Engineer: The target is a bacterial PpiC domain-containing protein: MLAGEMRARYILVETEASARKILEKMAQGADFSQLAQQLSIAPNAKQGGDLGFFGPGELMPEIEEVVVKLKVGELSPVVELPVGYIVVQRLN

The starting nanobody, numbered sequentially like the target and not by an antibody scheme, is: QVQLVESGGGLVQPGGSLRLSCAASRSISNAFLVGWYRQAPGKERESVASHLRGRPPKYADSVKGRFTISRDNAKNTVYLQMNSLKPEDTAVYYCTTTDRTGARSSWGQGTQVTVSS

How does it sit?

Analyst: The structures and binding effects are all computed, not measured, and may be mistaken. The binder's CDR3 runs past the target's Y10, L51 and E58 to M60, making backbone hydrogen bonds. CDR1 and CDR2 cover the target's L12, A42, P43 and V83 and reach its E14. Framework residues Y37, R45 and W107 meet the target helix at P61 and E62.

Engineer: What does L33W do, in the binder's CDR1?

Analyst: It is predicted to be harmful. Leucine rests against the target's V83, and tryptophan adds a contact with M60. The larger ring may fit less comfortably, though the contacts show no cause.

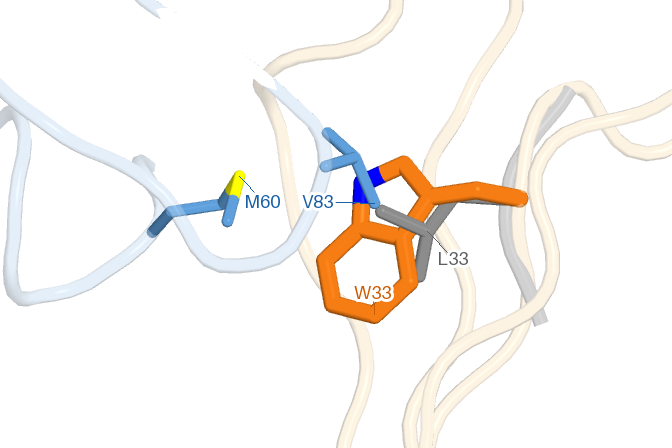
L33W beside the target's M60 and V83, with the old side chain gray, the new one orange and target residues blue. Here and below, any dashes link polar atoms that lie close in one sampled model; a bond that most other predictions lack is treated as absent in the text.

Engineer: And F32Y, next door?

Analyst: That is predicted to bind worse. Phenylalanine lies against the target's L12, A42 and P43. Tyrosine gains a hydrogen bond to the target's I41 backbone but loses A42, so this largely nonpolar patch may accommodate a hydroxyl poorly.

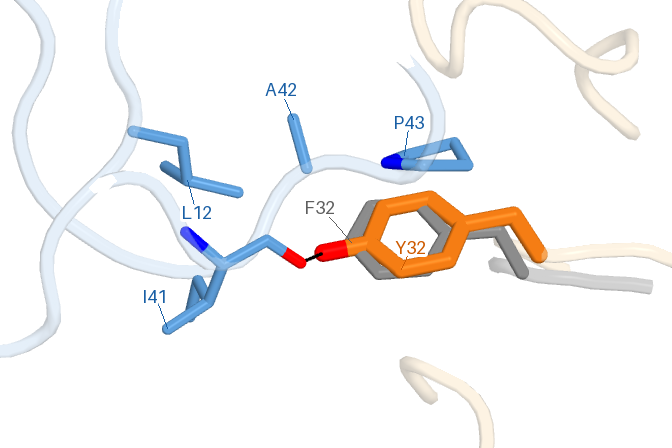
F32Y with the target's L12, I41, A42 and P43.

Engineer: What about L52I in CDR2?

Analyst: It is predicted to be helpful and becomes the baseline. Both side chains offer a hydrophobic surface to the target's V83, so the contacts leave the gain unexplained.

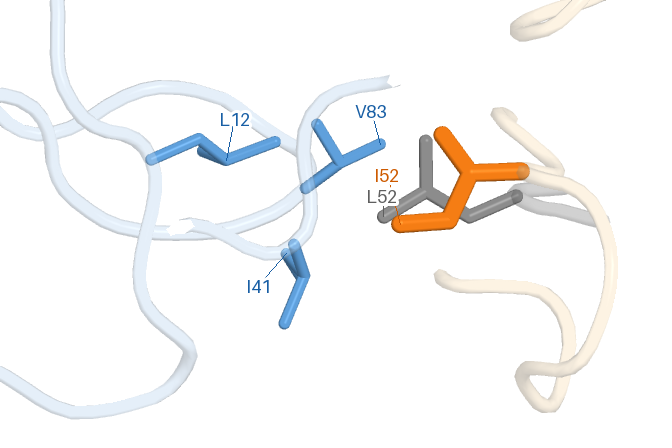
L52I with the target's L12, I41 and V83.

Engineer: How does F32L fare?

Analyst: Far worse binding is predicted. Leucine keeps the target's P43 but loses L12 and A42. Elsewhere, the binder's S47 loses the target's P82, and S105 its hydrogen bond to the M60 backbone. A broad, flat ring seems necessary to span this patch.

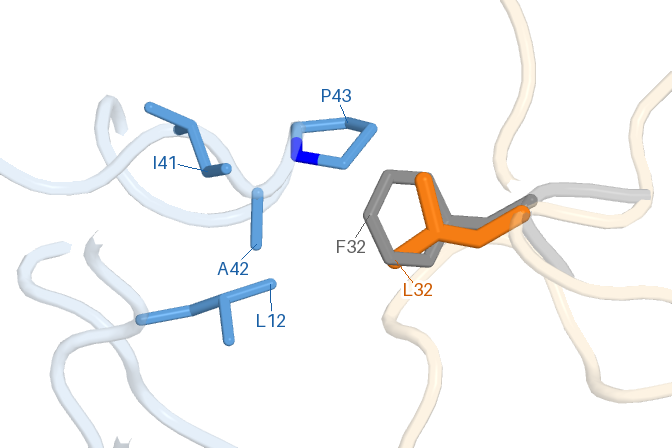
F32L with the target's L12, I41, A42 and P43.

Engineer: Suppose the step is I52L+S105A, in CDR2 and CDR3.

Analyst: The pair is predicted to be harmful. Leucine still touches the target's V83. Alanine keeps the backbone bond to the target's E58 and the packing on M60, but loses serine's hydrogen bond to the M60 backbone. The binder's R55 and A103 also lose contacts. Either replacement could be responsible.

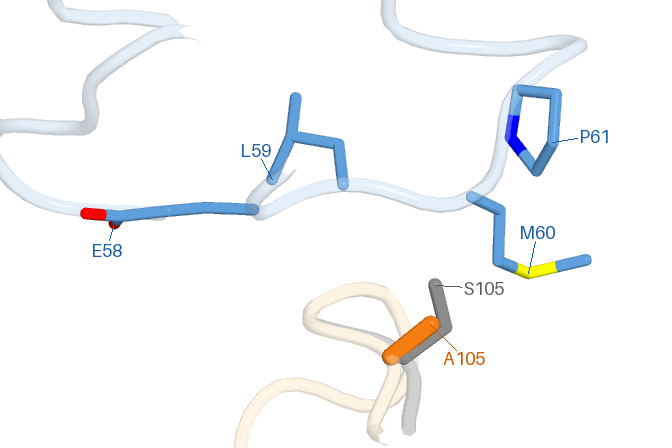
S105A with the target's E58, L59, M60 and P61.

Engineer: What happens with R104K in CDR3?

Analyst: It is predicted to bind better and joins L52I in the baseline. Arginine hydrogen-bonds to the target's backbone at L51 and F53 and forms a salt bridge with E58. Lysine keeps only the L51 bond here. Its compact charged tip may suit the backbone carbonyls, but the contacts alone do not account for the gain.

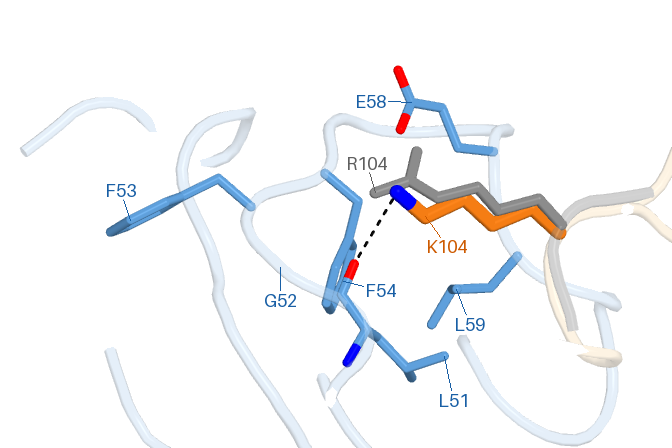
R104K with the target's L51, F53, F54, E58 and L59.

Engineer: And R100S, in the same loop?

Analyst: It is predicted to be harmless but no improvement, so the baseline stays. Either residue only grazes the target's P43 and N44, which suggests the charge contributes little.

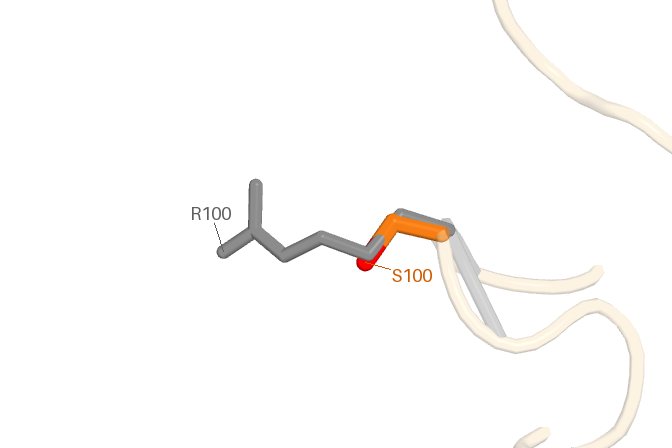
R100S, with no target residue close enough to draw.

Engineer: What does S105N do?

Analyst: Predicted binding is about the same, and serine stays. Asparagine keeps the target's E58 and M60 contacts and adds a hydrogen bond to the M60 backbone. The binder's Y37 and K104 gain packing while L33 and T98 lose M60, so the shifts may cancel.

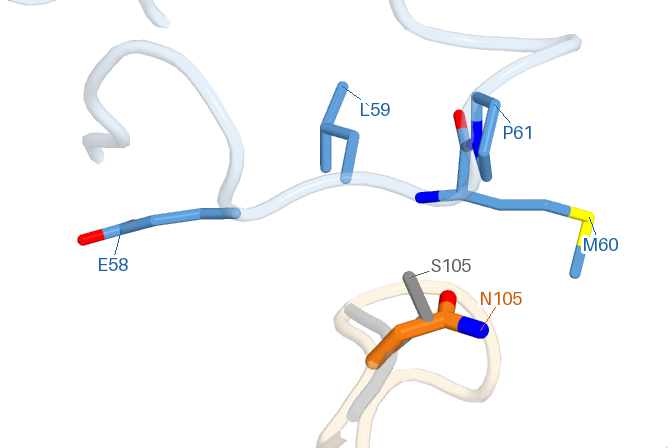
S105N with the target's E58, L59, M60 and P61.

Engineer: How about A31V+S105M, in CDR1 and CDR3?

Analyst: Together they are predicted to be helpful, and both enter the baseline. Neither residue at binder position 31 touches the target steadily. Methionine, like serine, bonds through its backbone to the target's E58 and packs against M60. The binder's Y37 gains the target's P61, while L33 and T98 lose M60. A longer nonpolar chain plausibly suits M60, but neither replacement can be credited alone.

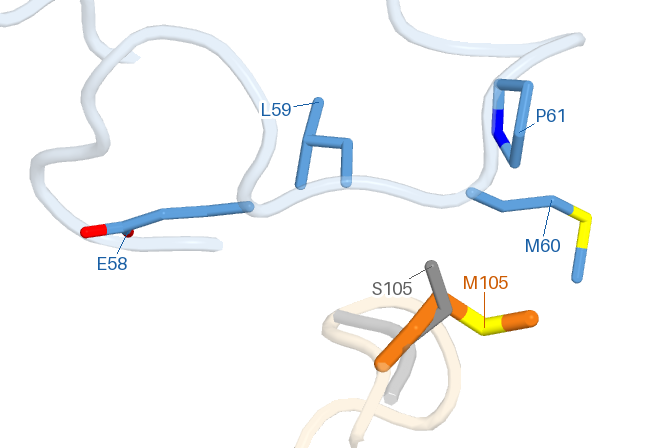
S105M with the target's E58, L59, M60 and P61.

Engineer: What comes of R55I+G102N, in CDR2 and CDR3?

Analyst: That design is predicted to bind far worse, and its placement is too uncertain to read contacts from. In the baseline, R55 forms a salt bridge with the target's E14 and leans on I41, while G102 skims the target's Y10, P43 and M60. Isoleucine removes the charge and asparagine may crowd the loop, but their effects cannot be separated.

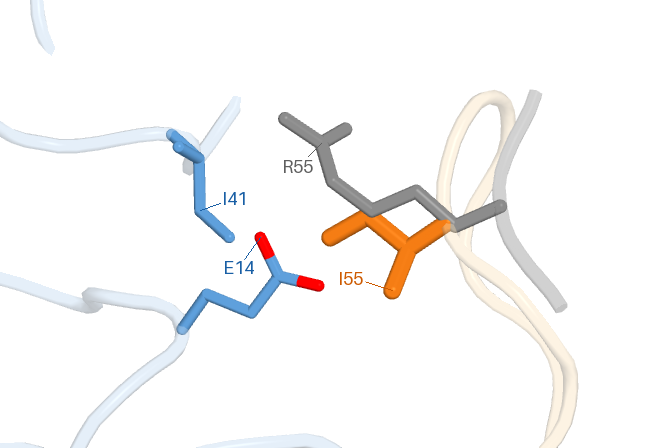
R55I with the target's E14 and I41.

Engineer: And I52L by itself?

Analyst: It is predicted to be harmless, and isoleucine stays. Leucine still meets the target's V83, though the binder's R55 loses the target's I41. Isoleucine's earlier advantage does not show on this baseline, so it may depend on the surrounding sequence.

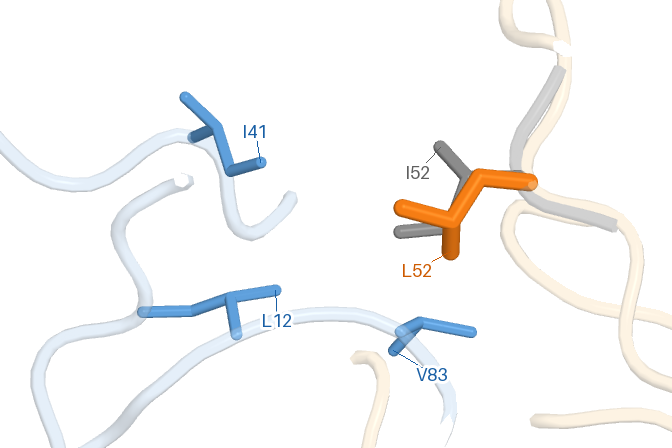
I52L with the target's L12, I41 and V83.

Engineer: What about A103Y in CDR3?

Analyst: It is predicted to be very harmful. Alanine tucks against the target's Y10 and bonds backbone to backbone with M60. Tyrosine loses both and lies against the target's N44 and L51. The binder's T101 loses Y10 and L51, and F32 loses A42, although K104 gains the E58 salt bridge. The ring probably pushes the loop out of place.

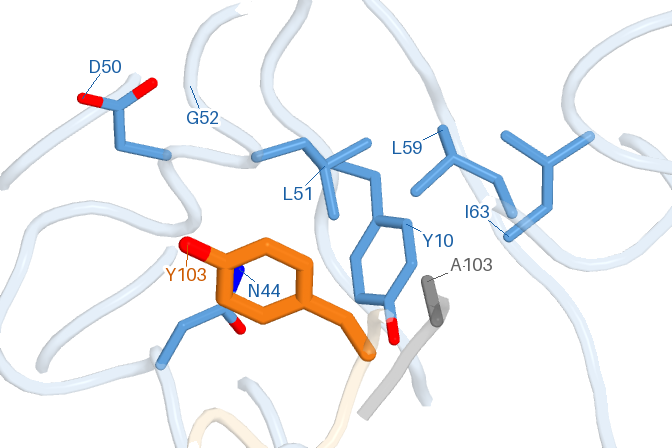
A103Y with the target's Y10, N44, L51 and L59.

Engineer: How does K104A compare?

Analyst: Worse binding is predicted. In this baseline, lysine hydrogen-bonds to the target's backbone at L51 and F53, whereas alanine merely brushes E58 and L59. The site appears to want a long hydrogen-bond donor.

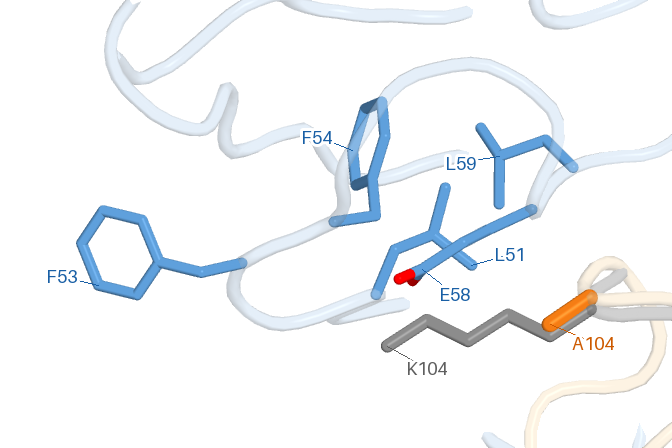
K104A with the target's L51, F53, F54, E58 and L59.

Engineer: And R55G in CDR2?

Analyst: It is predicted to be harmless, leaving the baseline unchanged. Glycine gives up the salt bridge to the target's E14 and the packing on I41. Water competes for exposed charges, which could make that bridge worth little. Losing it therefore seems insufficient to explain R55I+G102N.

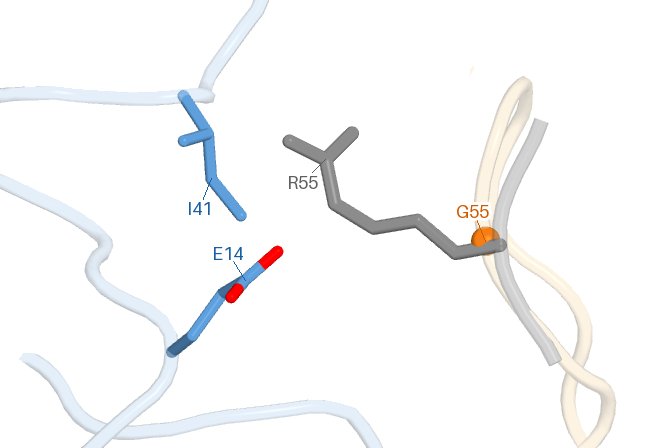
R55G with the target's E14 and I41.

Engineer: What does R100K do in CDR3?

Analyst: No real change is predicted, so arginine stays. Lysine also just skims the target's P43 and N44, consistent with a position that tolerates varied side chains.

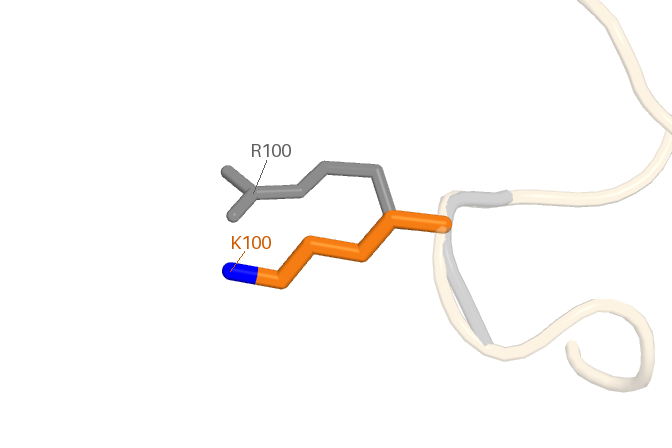
R100K, with no target residue near enough to show.

Engineer: And T101L+G102P, further along the loop?

Analyst: The pair is predicted to bind far worse, with no reliable placement on the target. In the baseline, T101 makes a backbone hydrogen bond to the target's Y10 and rests against N44 and L51. Leucine adds bulk there, and proline restricts a backbone that glycine leaves flexible. Either could distort the loop.

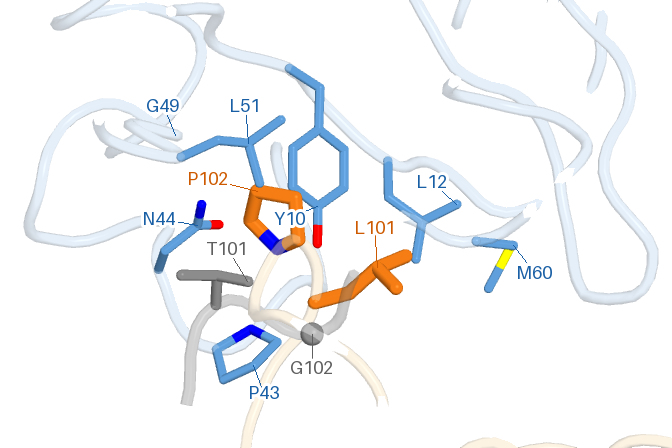
T101L+G102P laid onto the earlier design's pose, with the target's Y10, L12, P43, N44, L51 and M60.

Engineer: Which design comes out best overall?

Analyst: The one carrying A31V+L52I+R104K+S105M, which is predicted to bind far better than the start and has a confidently modelled interface: QVQLVESGGGLVQPGGSLRLSCAASRSISNVFLVGWYRQAPGKERESVASHIRGRPPKYADSVKGRFTISRDNAKNTVYLQMNSLKPEDTAVYYCTTTDRTGAKMSWGQGTQVTVSS

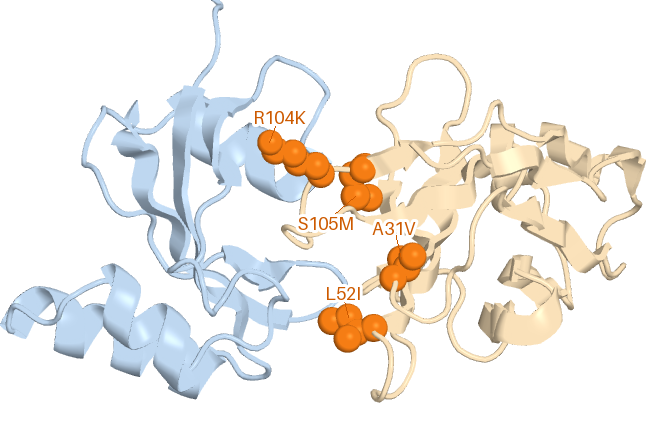
The final complex, with the target pale blue, the binder pale orange and side chains that differ from the start as orange spheres.

Engineer: So what does this target want from a binder?

Analyst: The predictions favor a closely fitted CDR3. That means T101 against the target's Y10, a small A103 bonded to the M60 backbone, and lysine at 104 reaching the backbone of L51 and F53. Methionine at binder position 105 lies against the target's M60, though it helps only as tested, alongside V31.

They also favor phenylalanine at binder position 32 over the target's L12, A42 and P43, and medium aliphatic side chains at 33 and 52 against its V83. The framework's Y37 and W107 remain against the target helix, untested. Binder position 100 is tolerant, and the salt bridges to the target's E14 and E58 look dispensable.

The changes to avoid are bulky rings at binder positions 33 and 103, tyrosine or leucine at 32, and alanine at 104. Replacing G102 looks risky too, since both designs that do so lose a dependable pose, though each carries another replacement.